The target is an HTH gntR-type domain-containing protein from Streptosporangiales.

Target sequence: MPRWVQVYEILKEQIESGELAPGDQVPSVLRLQQMYGIATATGQKVHRALRQDGLIRTEPGMGSFVVDRAG

Starting minibinder: SARRRRLTKQILPIYRPAEEDFRAENGDELDLDATKRLQQIALDRLRATGNPDLVRVFQAAAQEYLENMALIEANQ

A model of the two together, with the target as the first chain:
């Protein structure tokens, strides 16, 4: 299993379980590098996949946040 | 912390309209200068609420965002 998929699945589980609730901030690429030792390109891929799957929304200038499923 | 999470959730309803207005005028891809301009617009709106805790939490998040942009640019 590729490293980016492993990190993606961890974050997806936290979102689906409610550990990261709607409106909670998802760790930034910088933070993911610190937490998991992944390269920045890998962290960007994780964020991109989470956005494509509708799990997070990026607010430019502020960060990425768990989507409220009503929208 | 729980307090930071709660304050962040109060910031987002103020930030999003500013972001939507800014993107309508400037496009969806925001470089560093545009991002800083959006942040300043949002900061002015947050200061207008009269709640300094929102301002302080927002400024920390905004600075962290800029540091994250710099990291990403440095590795491209």

All structures and binding outcomes here are computational predictions, and none has been measured.

## Design 1: positions 5 and 19

Changing the binder's Arg5 to Asn and Glu19 to Tyr is predicted to be beneficial. Asn5 adds a hydrogen bond to target Asp24, against which the arginine only packed. Tyr19 still lies against target Pro60 but removes a negative charge near target Glu59, plausibly easing repulsion. Either change could be responsible, and both enter the running best.

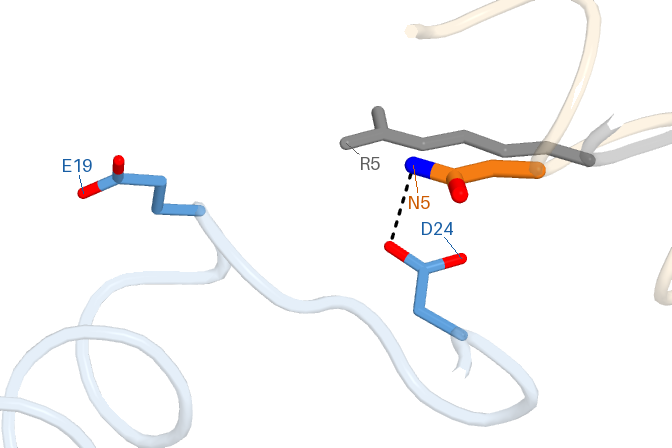
Arg5 to Asn near the target's Asp24 and Glu19, with the old side chain gray, the new one orange and target residues blue. Only one of the repeated predictions is pictured each time, with dashes for its possible hydrogen bonds; the discussion ignores those that don't recur across predictions.

## Design 2: position 68

Asn68 to Thr is predicted to be beneficial and is kept. The asparagine hydrogen-bonded to the backbone of target Val29 and Leu30. Threonine instead packs against Val29, as binder Ile72 now does too. This nonpolar patch seems to reward close packing more than hydrogen bonding.

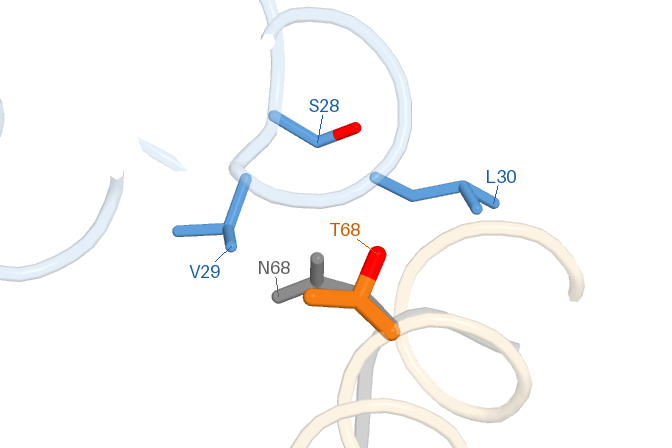
Asn68 to Thr beside target Ser28, Val29 and Leu30.

## Design 3: position 8

For Thr8 to Arg, the prediction is deleterious, so threonine stays. Arginine gives up contact with target Phe65 to hydrogen-bond with target Gln25. A long, charged side chain is probably a poor substitute for one that rests on the aromatic ring.

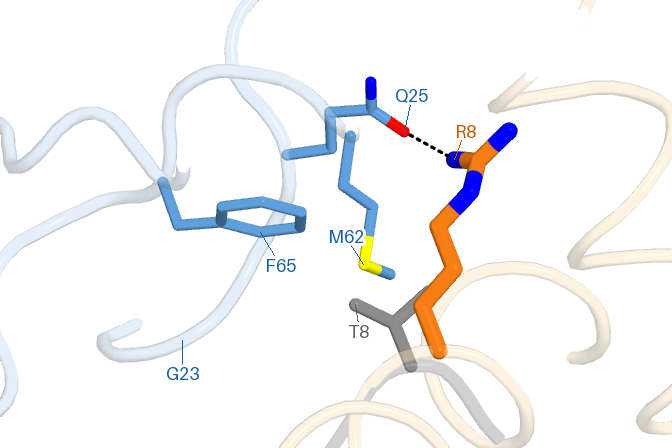
Thr8 to Arg with target Gly23, Gln25, Met62 and Phe65.

## Design 4: positions 5 and 62

Together, Asn5 to His and Ala62 to Gln are predicted to be deleterious and are dropped. His5 retains a hydrogen bond to target Asp24 and adds one to the backbone of target Pro22, while Gln62 finds no lasting partner. Binder Lys9 and Tyr65 each lose some packing, but the contacts offer no clear cause.

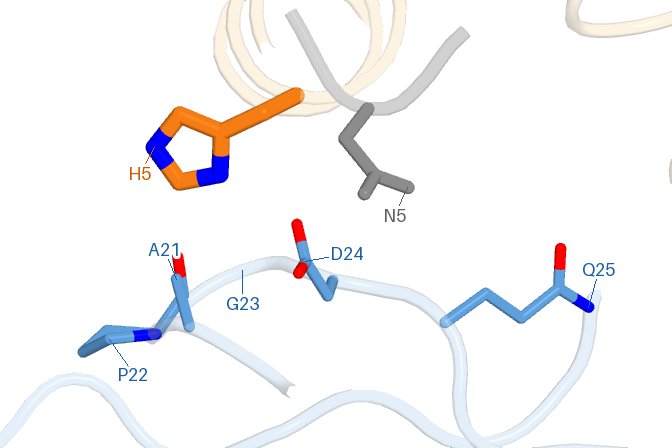
Asn5 to His along target residues Ala21 to Gln25.

## Design 5: positions 5, 8 and 61

Asn5 to Arg, Thr8 to Ile and Ala61 to Leu are jointly predicted to be beneficial, giving a new running best. The restored Arg5 now forms a salt bridge with target Asp24. Ile8 offers target Phe65 a wholly nonpolar side chain, and Leu61 reaches target Gln25, Met62 and Phe65, where alanine made little contact.

Elsewhere, binder Lys9 pairs with target Asp68, and binder Glu64 hydrogen-bonds to target Gln25. Fuller hydrophobic packing edged by polar contacts may explain the gain, though no single change can be credited.

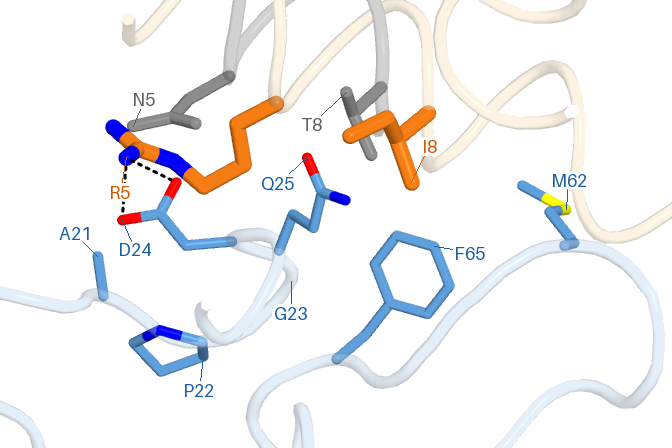
Asn5 to Arg and Thr8 to Ile, with target residues including Asp24, Met62 and Phe65.

## Design 6: positions 15 and 75

The pairing of Tyr15 to Asp and Asn75 to Arg is predicted to be strongly deleterious and is discarded. No reliable bound arrangement emerges, so new contacts cannot be assigned. Tyr15 had packed on target Pro60 and Met62 and hydrogen-bonded to the Pro60 backbone, while Asn75 touched target Thr40. Replacing the ring with a short acid near target Glu59 is a likely cause, although Arg75 may contribute.

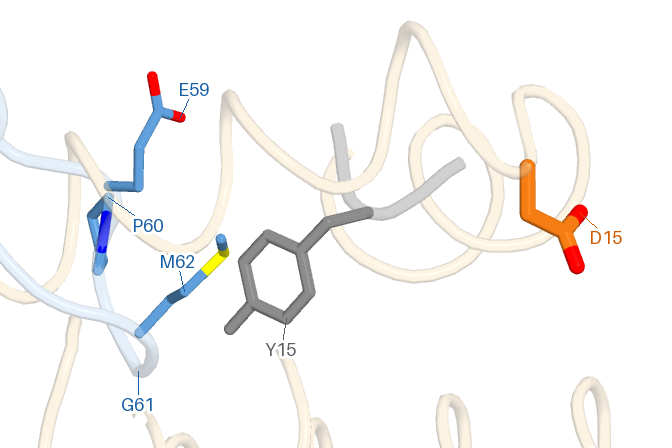
Tyr15 to Asp, overlaid on the earlier design's pose, with target Glu59, Pro60, Gly61 and Met62.

## Design 7: positions 4, 12 and 15

Arg4 to Ala, Leu12 to Ile and Tyr15 to Ile are predicted to be strongly deleterious as a set, and none is kept. Position 4 had little contact to lose, and Ile12 preserves packing on target Glu59 and Met62. Ile15, however, only grazes Met62 and loses target Pro60, whose backbone bonds to binder Tyr19 instead. This suggests that position 15 needs tyrosine's reach and hydroxyl as well as hydrophobicity.

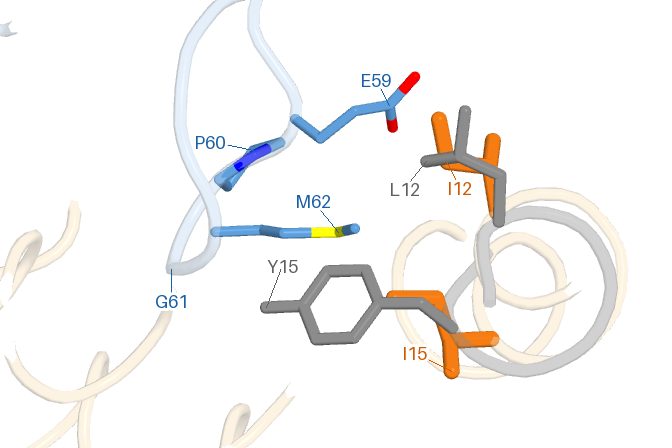
Leu12 to Ile and Tyr15 to Ile beside target residues Glu59 to Met62.

## Design 8: positions 5 and 68

With Arg5 to Tyr and Thr68 to Asp, the predicted effect is deleterious, and the running best stands. Tyr5 hydrogen-bonds to target Asp68, but two salt bridges disappear: Arg5 with target Asp24 and binder Lys9 with target Asp68. The binder's new aspartate bonds to the backbone of target Val29 and Leu30, as asparagine once did. Lost ion pairs and a charge against a nonpolar patch could both be costly.

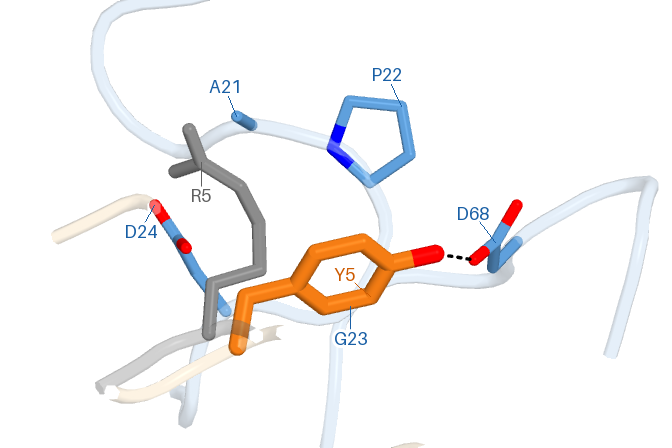
Arg5 to Tyr with target Ala21, Pro22, Gly23, Asp24 and Asp68.

## Design 9: positions 58, 61 and 65

Combining Phe58 to Asn, Leu61 to Tyr and Tyr65 to Met is predicted to be deleterious, so all three revert. Tyr61 keeps leucine's partners, but Asn58 scarcely reaches target Met62, which phenylalanine packed against. Tyr65 spanned target Pro60 to Gly63 and hydrogen-bonded to the Gly61 backbone, whereas methionine only packs on Gly61 and Met62. Thinner aromatic cover of this turn probably matters.

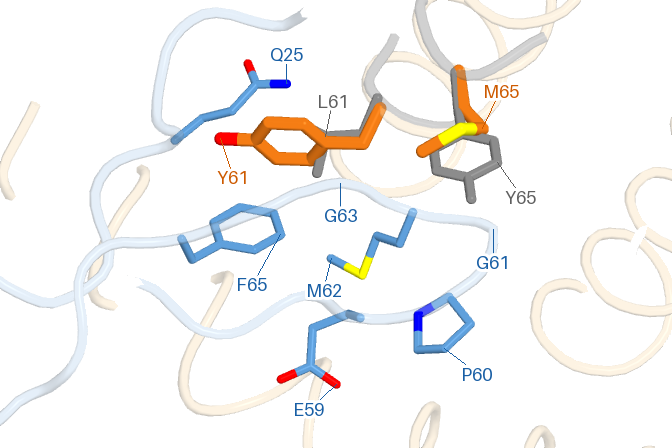
Tyr65 to Met and Leu61 to Tyr, with target Gln25, Glu59 to Gly63, and Phe65.

## Design 10: positions 61 and 71

Leu61 to Met with Leu71 to Glu is predicted to be neutral and is not adopted. The new methionine meets the same target residues, Gln25, Met62 and Phe65. Glu71 still packs on target Leu30 and Thr40 and adds a hydrogen bond to target Gln33, while binder Glu64 loses its bond to Gln25. Preserved packing may explain the tolerance.

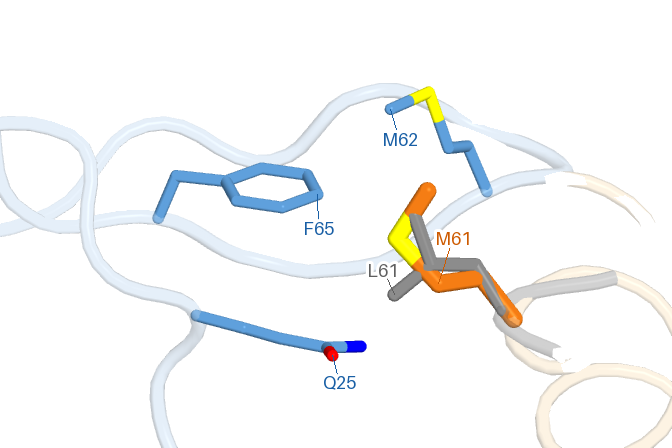
Leu61 to Met against target Gln25, Met62 and Phe65.

## Design 11: positions 5 and 64

Arg5 to Lys and Glu64 to Gln are together predicted to be deleterious and are set aside. Lysine keeps the salt bridge to target Asp24 but lacks arginine's packing on target Ala21 and Gly23. Gln64 loses glutamate's hydrogen bonds to target Gln25 and Ser28, perhaps because a neutral amide is a weaker acceptor. Even chemically similar replacements can shed contacts.

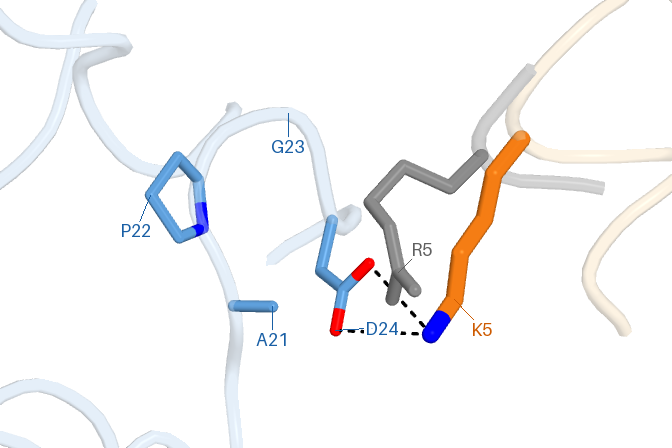
Arg5 to Lys beside target residues Ala21 to Asp24.

## Design 12: position 35

Thr35 to Ser is predicted to be neutral, leaving the running best in place. Threonine only brushed target Gly61, and serine makes no persistent contact, so the missing methyl group apparently contributed little.

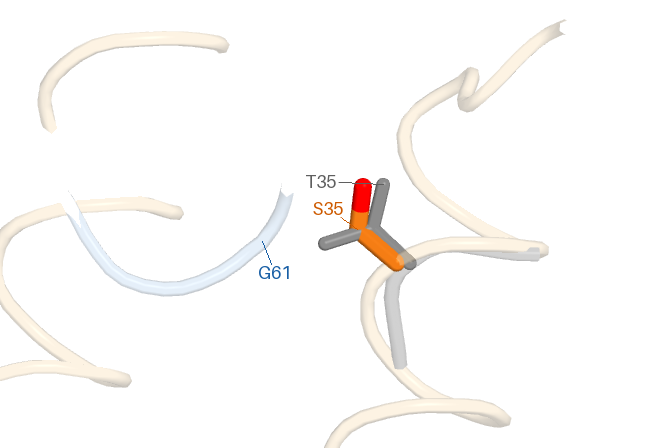
Thr35 to Ser near target Gly61.

## Design 13: position 62

A neutral effect is predicted for Ala62 to Thr, and alanine is retained. Both side chains merely skim target Gly61. Binder Tyr65 loses its packing on target Pro60, as in design 4, which suggests that this particular contact is dispensable.

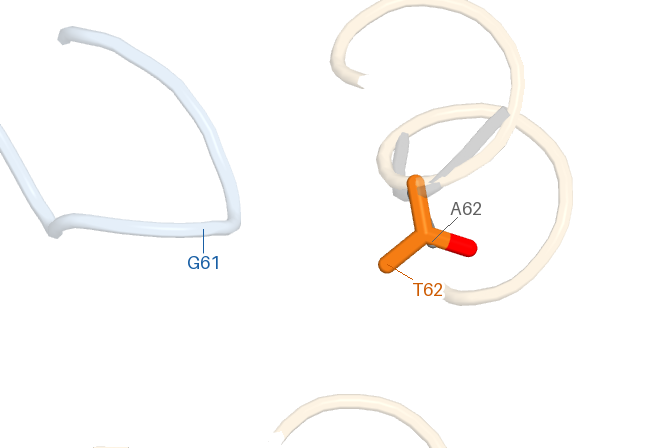
Ala62 to Thr near target Gly61.

## Design 14: positions 11 and 12

Ile11 to Val plus Leu12 to Phe is predicted to be neutral and is not carried forward. Val11 still touches target Met62, and Phe12 adds target Phe65 to leucine's partners, Glu59 and Met62. These positions seem to accept hydrophobic side chains of different sizes, although the two effects could cancel.

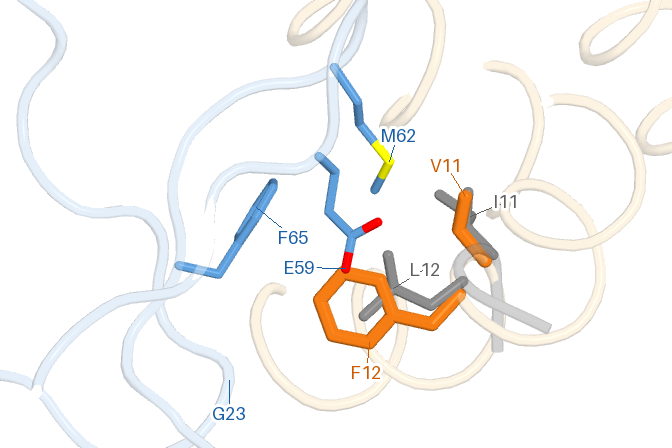
Leu12 to Phe and Ile11 to Val with target Gly23, Glu59, Met62 and Phe65.

## Design 15: positions 16, 38 and 64

Taken together, Arg16 to His, Leu38 to Val and Glu64 to Leu are predicted to be strongly deleterious, and the running best is unchanged. His16 reduces a salt bridge with target Glu59 to a hydrogen bond, though it also removes a positive charge near target Arg57. Val38 loses a marginal touch on target Pro60. Leu64 packs on target Ser28 but cannot hydrogen-bond to it or to Gln25. Weakening two polar attachments at once may account for the large drop.

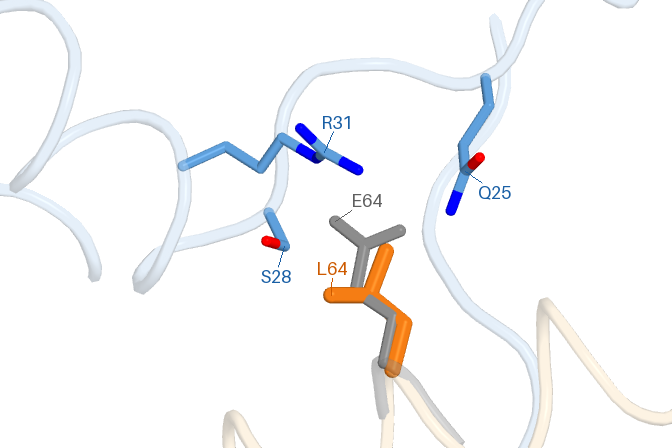
Glu64 to Leu with target Gln25, Ser28 and Arg31.

## Design 16: positions 5 and 38

The prediction for Arg5 to Phe with Leu38 to Ile is deleterious, and neither is kept. Phe5 lies against target Asp24 but cannot pair with its charge, while Ile38 slips out of faint contact with target Pro60. Binder Leu61 also loses target Phe65. The missing salt bridge is a plausible contributor.

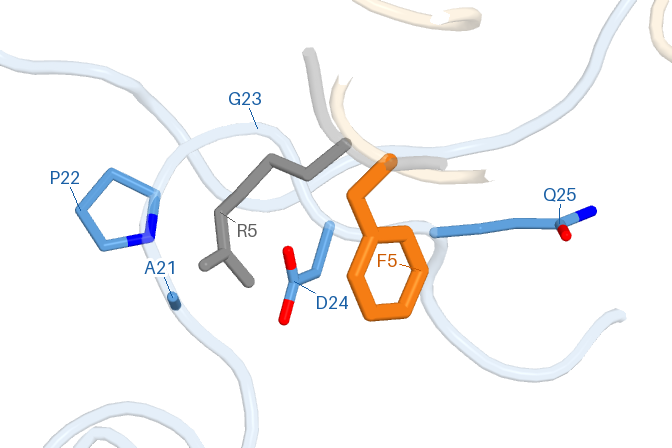
Arg5 to Phe along target residues Ala21 to Gln25.

## What the target favors

The overall best is design 5, predicted to bind far better than the start. It carries Thr8 to Ile, Glu19 to Tyr, Ala61 to Leu and Asn68 to Thr.

Final sequence: SARRRRLIKQILPIYRPAYEDFRAENGDELDLDATKRLQQIALDRLRATGNPDLVRVFQALAQEYLETMALIEANQ

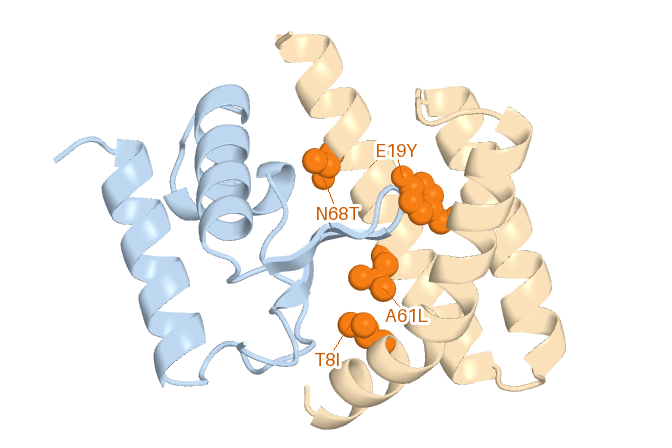
The final complex, with the target pale blue, the binder pale orange and side chains that differ from the start as orange spheres.

The predictions favor enclosing the target's Pro60 to Gly63 turn and nearby Phe65 in aromatic and aliphatic side chains. Binder Tyr15 and Tyr65 combine packing with backbone hydrogen bonds, supported by Tyr19, Phe58 and nonpolar residues at 8, 11, 12 and 61. Against target Val29 and Leu30, they favor threonine's compact packing at binder position 68.

Around this core, they favor complementary polar groups: binder Arg5, Lys9 and Arg16 opposite target Asp24, Asp68 and Glu59, and binder Glu64 opposite target Gln25 and Ser28.

The predictions disfavor arginine at binder position 8 and, on evidence from combined changes, removing Tyr15 or Tyr65, replacing Glu64, or sacrificing salt bridges. An extra hydrogen bond seems poor compensation for lost packing or charge pairing, and small changes at peripheral positions 35 and 62 bring no predicted gain.